Student: The target is threonylcarbamoyl-AMP synthase from Kangiellaceae.
Target sequence: MAYINPFKMHYAAQRIQQGGVIAYPTEAVYGLGCHPKAEQAIQRILKIKRRPWQKGLILVASNVEQIKPYLSDDGKALISCFNEQHKRPVTWLLPVHAEVSPLLRGTHEKIAVRLSTNPFVKALCDAANSALVSTSANRAGQPEMTKAEQVRCQMGSELDMIIVGPTGGHTRPSSIIDAQTREVLRA
Starting binder sequence: DLSDIHFDSEAALERMFLAFLDQQRDRARAAGKDAAAELNRLGRSMPGSPILRRIQSRWMIENFGVPLQ

In silico complex, binder last:
Amino acid sequence: MAYINPFKMHYAAQRIQQGGVIAYPTEAVYGLGCHPKAEQAIQRILKIKRRPWQKGLILVASNVEQIKPYLSDDGKALISCFNEQHKRPVTWLLPVHAEVSPLLRGTHEKIAVRLSTNPFVKALCDAANSALVSTSANRAGQPEMTKAEQVRCQMGSELDMIIVGPTGGHTRPSSIIDAQTREVLRA
Amino acid sequence: DLSDIHFDSEAALERMFLAFLDQQRDRARAAGKDAAAELNRLGRSMPGSPILRRIQSRWMIENFGVPLQ
């Protein structure tokens, strides 16, 4: 099991709560993240990635209570989808709260959310007591990165912190399922 | 293991770490756990940092009357 320093996670959580942008290992690749309510941090992520805001970003969380503030009443009514057993990680599309920033949800009426069992993601979310914005740590047209040194080389000066650790070893992105319609958007 | 953390001084690191220890003690007590035992377990989860161990040992004495084990 990868070593996770609880004080380091506390430090990272404080940077997130202060509007920082950090890189961290996830299930397959390194991600960039920030607090979901930190609009200026979300703007920084979009600029780093050269990503149009219309596409939106996803949320990762360690428990459903971290997710609920970002859901509409219709979305909260569907929260039991996280109790389902699936062979692969699932990113769920859930009806989004009206107050969620367009920079996060894009042009969509639903927000993409994944419960993560990755130990770094769980430790960060627990220490921050919050879901986190998540997107792959790469610029548009560039390959995804799996090592902290790659992230530091490509974008380190644009980040407030890079958490060193192994990714989870998955080779494919998560499935995407609409919780309301049950449409499988990505298997 | 502290290579990911940037701090302006040892004093700044100490203040941040002491605040973290206070939080962990309070969390353990709120959960009904033996705070001294939980803080010893926490110290074991952060090996390889002599400065953090020294700070925690002093903090343990001040808070529980015993050094970090």

Tutor: Nobody has tested any of this at the bench; the structures and the outcomes alike are computed, so every effect we discuss is a model's prediction.

Student: Start with Leu13Gln. Leu13 sits on the binder's first helix, against the target's Phe7. Would you expect the substitution to help this binder engage the target?

Tutor: No, it is predicted to hinder engagement, so the starting design remains the running best. The model finds no reliable placement for Gln13. Losing an oily side chain beside Phe7 may contribute, but the contacts can't settle it.

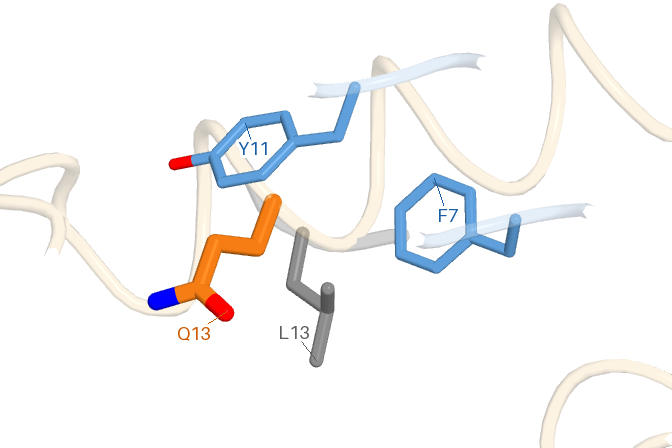
Leu13Gln near the target's Phe7 and Tyr11, with the old side chain gray, the new one orange and the target's residues blue. In every panel, a dashed line is a polar contact in that particular model; the text follows the consensus of the predictions, so the two can differ.

Student: Next, Leu2Phe+Ile5Ala+Phe17Ala+Met46Phe. In the N-terminal loop, Leu2 only grazes the target's Phe7, while Ile5 rests on Phe7, Lys8 and Tyr11. Phe17, on helix 1, meets Phe7, and Met46, on helix 2, covers Asn5, Pro6 and Phe7. Does this mutant compromise binding?

Tutor: Yes, severely, according to the prediction, and it is dropped. No trustworthy interface emerges for it. Two of the four substitutions shrink nonpolar side chains to Ala, which probably costs buried surface, but the group can't show which change matters most.

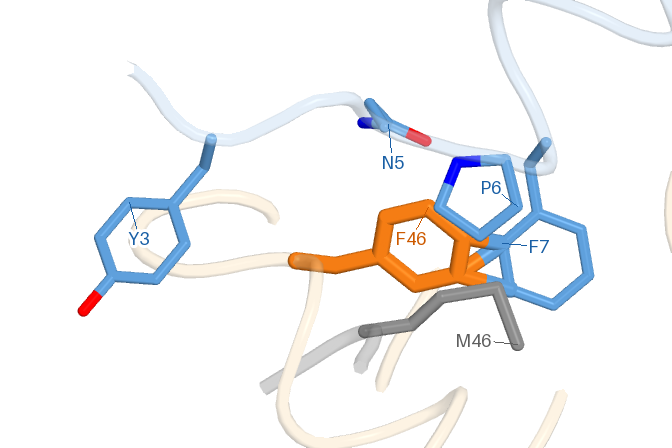
Met46Phe, with the target's Tyr3, Asn5, Pro6 and Phe7.

Student: Back to position 13, with Leu13Lys. Leu13 still touches the target's Phe7 here. Does the variant gain or lose affinity?

Tutor: Neither; predicted affinity is about unchanged, and the substitution isn't carried forward. Lys13 merely skims Phe7, but the binder's Leu2 now leans on Phe7 and Lys8, and its Arg27 side chain hydrogen-bonds to the backbone of the target's Asp126. Asp4 loses its hydrogen bond to Val164's backbone. Those gains may offset the losses. Since Lys is tolerated and Gln is not, polarity alone doesn't explain this position.

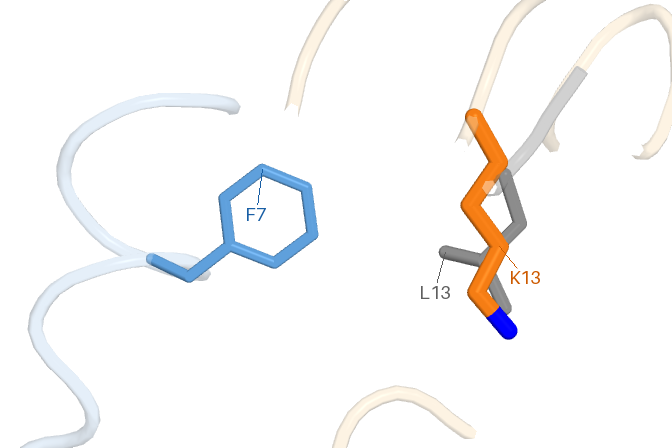
Leu13Lys beside the target's Phe7.

Student: Now Ile5His. Ile5 is the loop residue touching the target's Phe7, Lys8 and Tyr11. Does the change impair binding?

Tutor: Yes, badly, by prediction, so Ile5 stays. The modelled complex is no longer dependable. A likely reason is that His is more polar than Ile and suits this largely nonpolar contact less well.

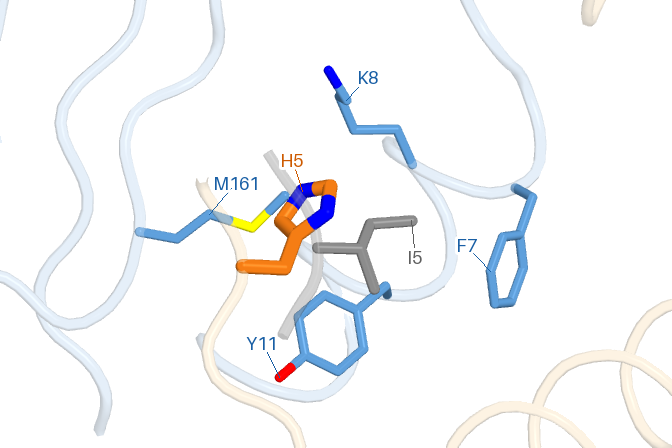
Ile5His, with the target's Phe7, Lys8, Tyr11 and Met161.

Student: Consider Leu2Ala+His6Met+Phe20Ile+Leu42Glu. Leu2 grazes the target's Phe7. His6 makes a hydrogen bond to Tyr11 through its own backbone. Phe20, on helix 1, packs against Pro6, Phe7 and His10, and Leu42, on helix 2, against Pro6. How does this mutant compare with the running best?

Tutor: It is predicted to be far worse, and the running best stands. The model can't place it with confidence. Phe20Ile removes an aromatic ring and Leu42Glu puts a charge beside Pro6; either could hurt, but nothing here separates them.

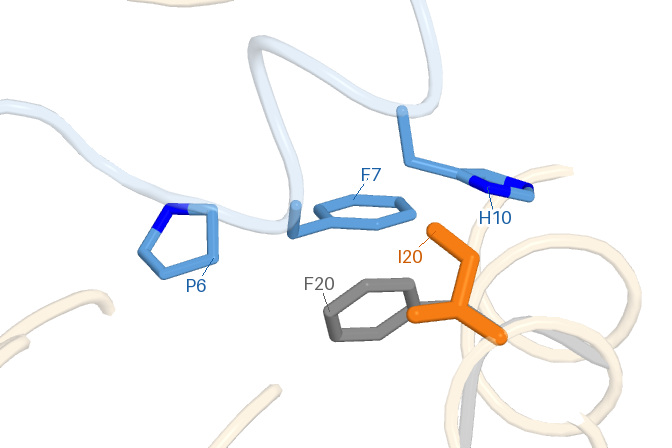
Phe20Ile laid onto the earlier design's pose, with the target's Pro6, Phe7 and His10.

Student: What about His6Val alone? His6's listed contact is that backbone hydrogen bond to the target's Tyr11. Would you expect Val to help engagement?

Tutor: Engagement seems about unaffected in the prediction, and His6 is kept. Val6 makes the same hydrogen bond. That fits, because the bond comes from the binder's backbone, which the substitution leaves in place.

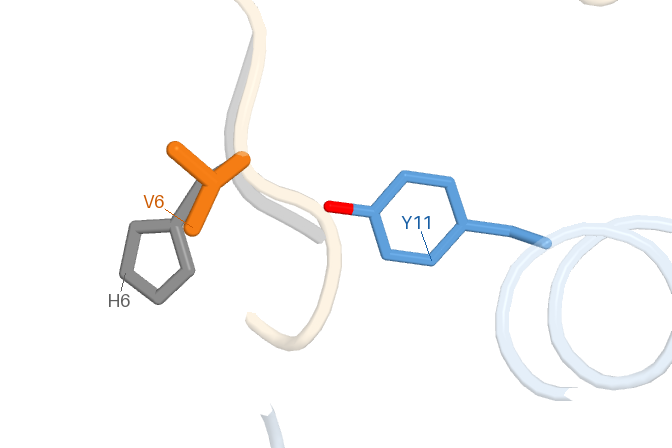
His6Val near the target's Tyr11.

Student: Position 5 again, this time Ile5Lys. Ile5 lies on the target's Phe7, Lys8 and Tyr11. Tell me if Lys compromises binding.

Tutor: It does, and by a wide margin in the prediction; the substitution is rejected. No dependable pose is found. Lys5 would bring a positive charge close to the target's own positive Lys8, so repulsion is a plausible cause, along with the loss of a purely nonpolar side chain.

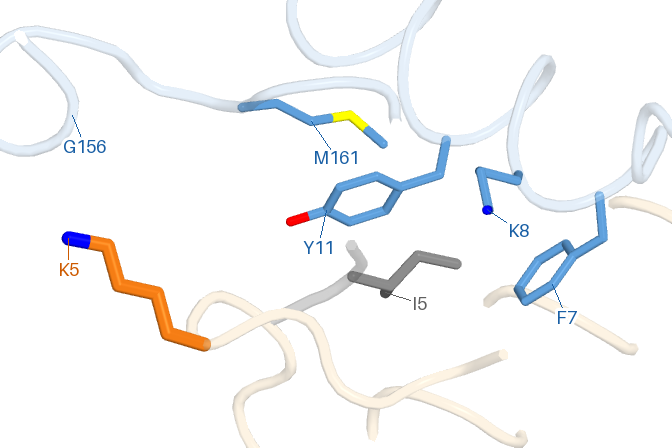
Ile5Lys laid onto the earlier design's pose, with the target's Phe7, Lys8, Tyr11, Gly156 and Met161.

Student: Then Asp1Asn+Asp4Pro+Met16Lys+Phe17Lys. Asp1 and Asp4 both form salt bridges with the target's Lys8; Asp1's backbone also hydrogen-bonds to Lys8, and Asp4's side chain to the backbone of Val164. On helix 1, Met16 packs against Phe7 and Tyr11, and Phe17 against Phe7. Does the mutant gain or lose affinity?

Tutor: It loses a great deal of predicted affinity and goes no further. The model gives no firm interface. Two negative charges facing Lys8 disappear while two positive ones arrive on the helix, a poor exchange on charge grounds, though the individual effects stay tangled.

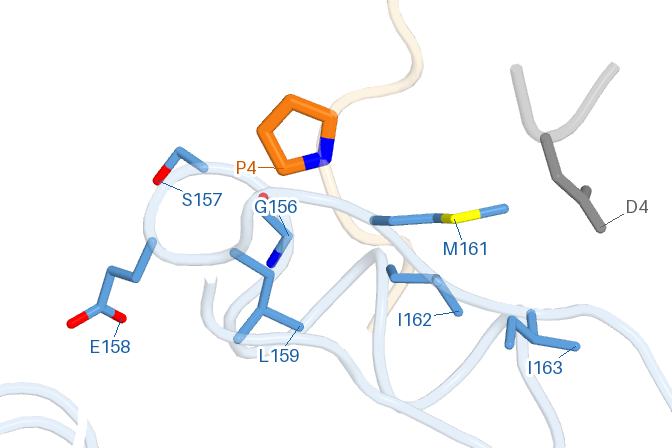
Asp4Pro laid onto the earlier design's pose, with the target's Gly156, Ser157, Glu158, Leu159, Met161, Ile162 and Ile163.

Student: Asn40Gln is on helix 2, where Asn40 has no steady contact with the target. Does it impair binding?

Tutor: No, the prediction is an improvement, so Asn40Gln is carried forward into a new running best. Gln40 doesn't steadily touch the target either. The contacts don't explain the gain.

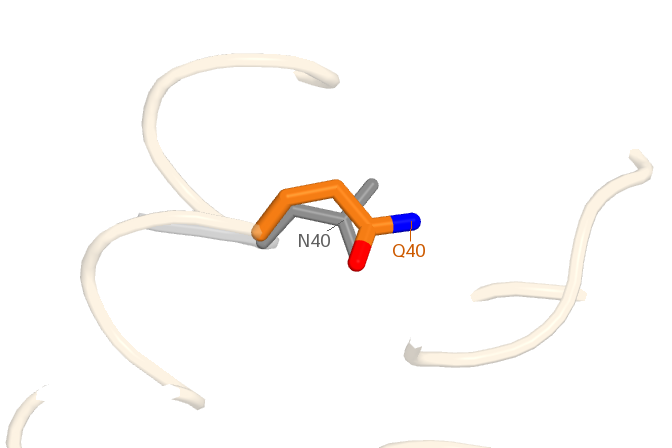
Asn40Gln, with no target residue close enough to be drawn.

Student: On that new running best, try Asp4Thr. Asp4 now holds a salt bridge with the target's Lys8. Does Thr compromise binding?

Tutor: Yes, strongly, by prediction, and Asp4 is retained. Thr4 has no steady contact with the target, and Asp1's backbone loses its hydrogen bond to Lys8. Arg27 gains one to Asp126's backbone, apparently too little to compensate. Thr carries no charge to pair with Lys8, which probably matters in this context.

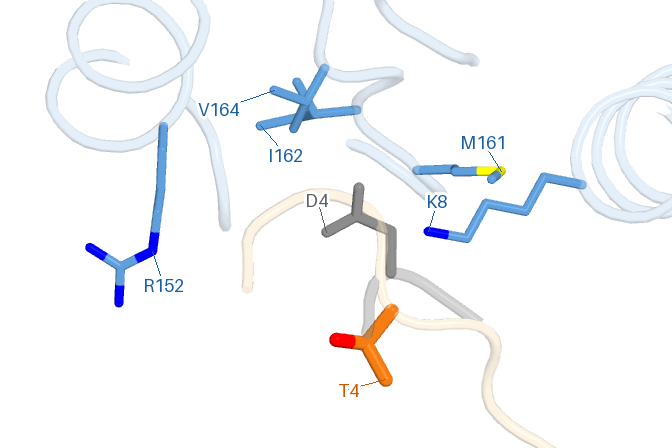
Asp4Thr, with the target's Lys8, Arg152, Met161, Ile162 and Val164.

Student: Ile5Leu+Met16Ser+Arg27Glu+Ser45Tyr is next. Ile5 now packs against the target's Lys8 and Tyr11, and Met16 against Phe7, His10, Tyr11 and Gln14. Arg27 brushes Asp126, and Ser45, on helix 2, hydrogen-bonds to Tyr3 through its backbone. Would you expect this to help?

Tutor: No, it is predicted to hinder engagement greatly, so none of the four is kept. Leu5 does reach Phe7, Lys8 and Tyr11, and Gln23 gains a hydrogen bond to His10. But Ser16 keeps only Phe7, Glu27 has no steady contact, and Tyr45 just grazes Tyr3. The small, polar Ser16 may be costly, though the group doesn't isolate it.

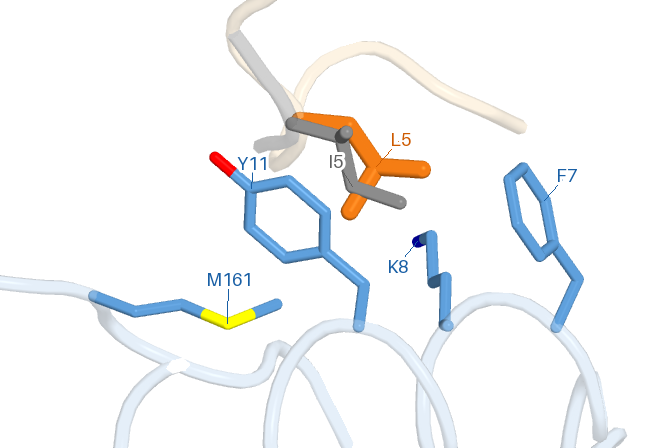
Ile5Leu, with the target's Phe7, Lys8, Tyr11 and Met161.

Student: Now Met16Val+Phe17Leu+Phe20Tyr+Ser45Met. Met16 spans the target's Phe7, His10, Tyr11 and Gln14; Phe17 meets Phe7; Phe20 covers Pro6, Phe7 and His10; Ser45 has its backbone hydrogen bond to Tyr3. Tell me if binding suffers.

Tutor: It suffers heavily in the prediction, and the running best is unchanged. Val16 and Leu17 touch only Phe7, and Tyr20 loses Pro6. Met45 keeps the backbone bond and adds Pro6, while Asp1 gains a salt bridge with Lys8. Shorter Val16 probably covers less surface, but the blame can't be divided.

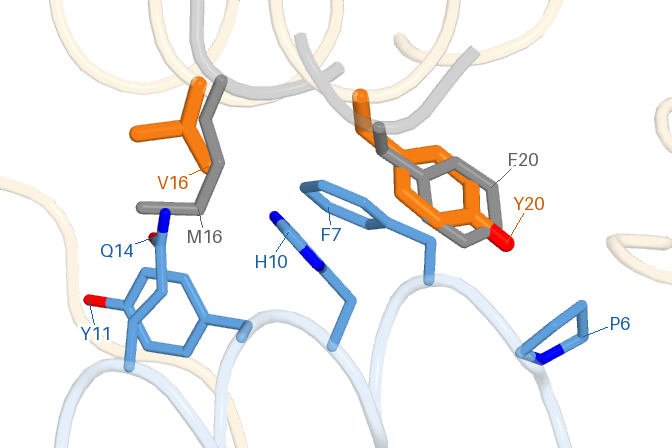
Met16Val and Phe20Tyr, with the target's Pro6, Phe7, His10, Tyr11 and Gln14.

Student: Ile5Met, then. Ile5 packs against the target's Lys8 and Tyr11 in the running best. Does the variant gain or lose affinity?

Tutor: It gains predicted affinity, and Ile5Met joins Asn40Gln in the running best. Met5 touches Phe7 as well as Lys8 and Tyr11, although Asp1's backbone loses its hydrogen bond to Lys8. Met is nonpolar and longer than Ile, which may let it cover more of this patch.

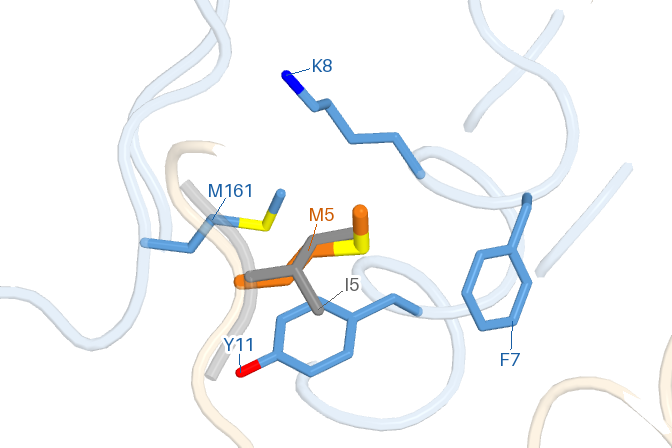
Ile5Met, with the target's Phe7, Lys8, Tyr11 and Met161.

Student: Phe17His swaps one ring for another on helix 1, where Phe17 packs against the target's Phe7. Does it impair binding?

Tutor: Yes, binding is predicted to be impaired, so Phe17 stays. His17 still packs against Phe7, so the contact itself survives. His is more polar than Phe, which probably makes that contact less favorable.

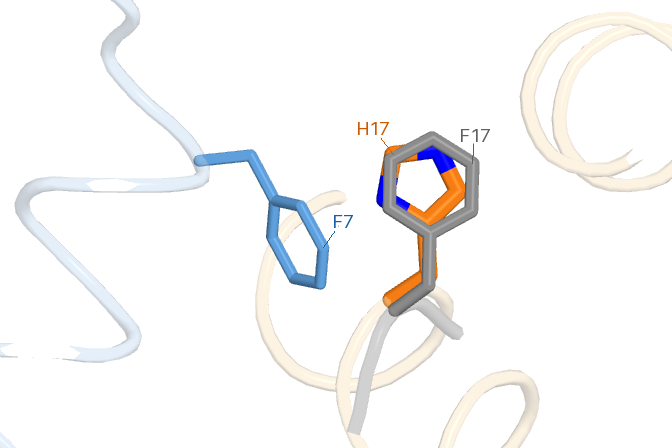
Phe17His beside the target's Phe7.

Student: Ser45Tyr on its own: Ser45 offers the target's Tyr3 a backbone hydrogen bond. How does the mutant compare with the running best?

Tutor: It roughly matches it in the prediction, and the substitution isn't adopted. Tyr45 packs against Tyr3 in place of the hydrogen bond, and the binder's Met46 also reaches Tyr3. The new aromatic contact may simply balance the lost bond.

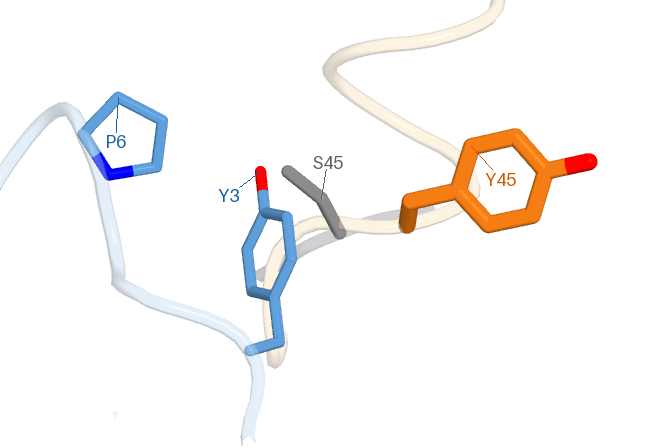
Ser45Tyr, with the target's Tyr3 and Pro6.

Student: Take Met16Ile+Phe17Arg+Met46Phe+Pro47Asp. Met16 touches the target's Phe7, His10, Tyr11 and Gln14; Phe17 touches Phe7; Met46 covers Asn5, Pro6 and Phe7; Pro47, in the loop after helix 2, lightly touches Tyr3. Would you expect an improvement?

Tutor: No, the predicted effect is a large loss, and the mutant is set aside. Its interface can't be modelled reliably. Arg17 places a charge where an aromatic ring met Phe7, a likely handicap, but the other three changes may contribute.

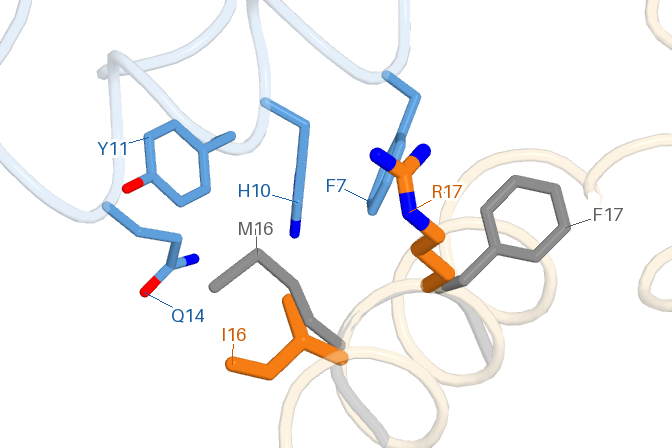
Met16Ile and Phe17Arg laid onto the earlier design's pose, with the target's Phe7, His10, Tyr11 and Gln14.

Student: And Asp4Thr+Leu42Val+Ser45Tyr+Pro47Arg? Asp4 has its salt bridge with the target's Lys8, Leu42 packs against Pro6, Ser45's backbone hydrogen-bonds to Tyr3, and Pro47 lightly touches Tyr3. Tell me if the group compromises binding.

Tutor: It doesn't; predicted binding is better, and all four substitutions enter the running best. Tyr45 now covers Ile4, Asn5 and Pro6, and Leu2 packs against Gly156 and Met161 and pairs backbone to backbone with Ile162. Thr4 and Val42 make only light contact, Arg47 has none that is steady, and Met46 leaves Pro6. The added nonpolar contact may outweigh the lost charge pair, but no single substitution earns the credit.

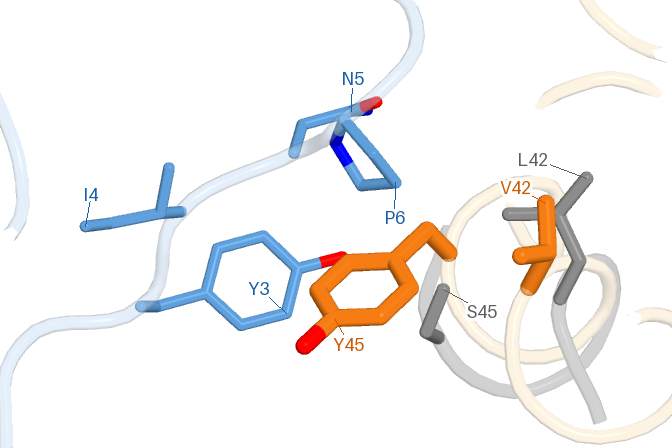
Ser45Tyr and Leu42Val, with the target's Tyr3, Ile4, Asn5 and Pro6.

Student: On this running best, consider Phe20Leu. Phe20 packs against the target's Pro6, Phe7 and His10. Does the variant gain or lose affinity?

Tutor: It loses much of its predicted affinity, so Phe20 remains. The model offers no convincing pose. Leu is nonpolar too, so the missing aromatic ring is the likelier problem.

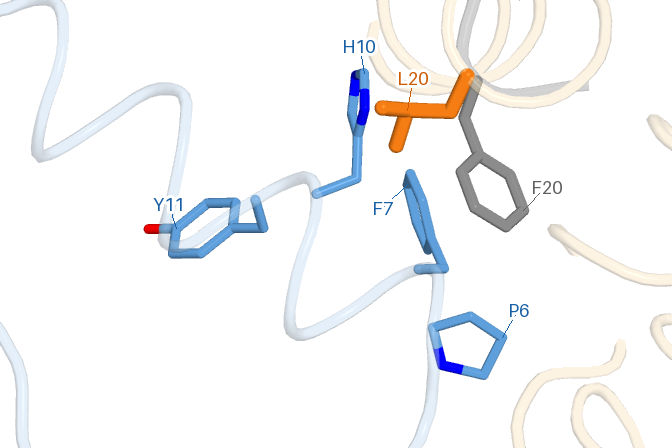
Phe20Leu laid onto the earlier design's pose, with the target's Pro6, Phe7, His10 and Tyr11.

Student: Which design is the overall best?

Tutor: The starting design with Asp4Thr+Ile5Met+Asn40Gln+Leu42Val+Ser45Tyr+Pro47Arg, predicted to be far better than the start.
Final binder sequence: DLSTMHFDSEAALERMFLAFLDQQRDRARAAGKDAAAELQRVGRYMRGSPILRRIQSRWMIENFGVPLQ

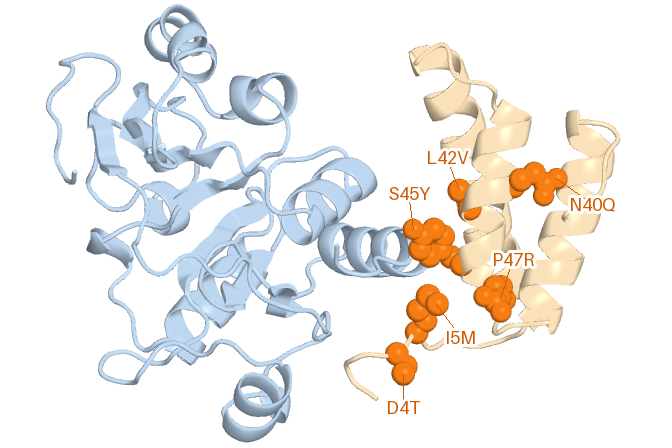
The whole final complex, target pale blue and binder pale orange, with the side chains that differ from the start as orange spheres.

Student: So what does this target want from a binder?

Tutor: The predictions favor a nonpolar, partly aromatic surface around the target's Phe7, with neighbors Pro6, His10 and Tyr11. At binder position 5 they favor long, nonpolar Met and disfavor His and Lys. Position 20 wants Phe: Leu alone is costly. Position 17 also favors Phe over His. Met16 and Met46 look worth keeping, but their replacements were tried only within losing groups.

Other positions are looser. At 13, Lys is tolerated but Gln is not. At 6, the backbone hydrogen bond to Tyr11 matters more than the side chain, since Val matches His. Tyr45 is neutral alone, yet belongs to the group that improved the design, where it covers Ile4, Asn5 and Pro6.

Charge depends on context. Losing Asp4 alone is predicted to hurt, yet Thr4 is accepted in that group. In the final model, Asp1 forms a salt bridge with the target's Arg152, and Leu2 packs along Gly156 and Asp160 to Ile162. The predictions advise against positive charge at position 5, and probably at 17, where Lys and Arg appear only in losing groups. The benefit of Gln40 remains unexplained.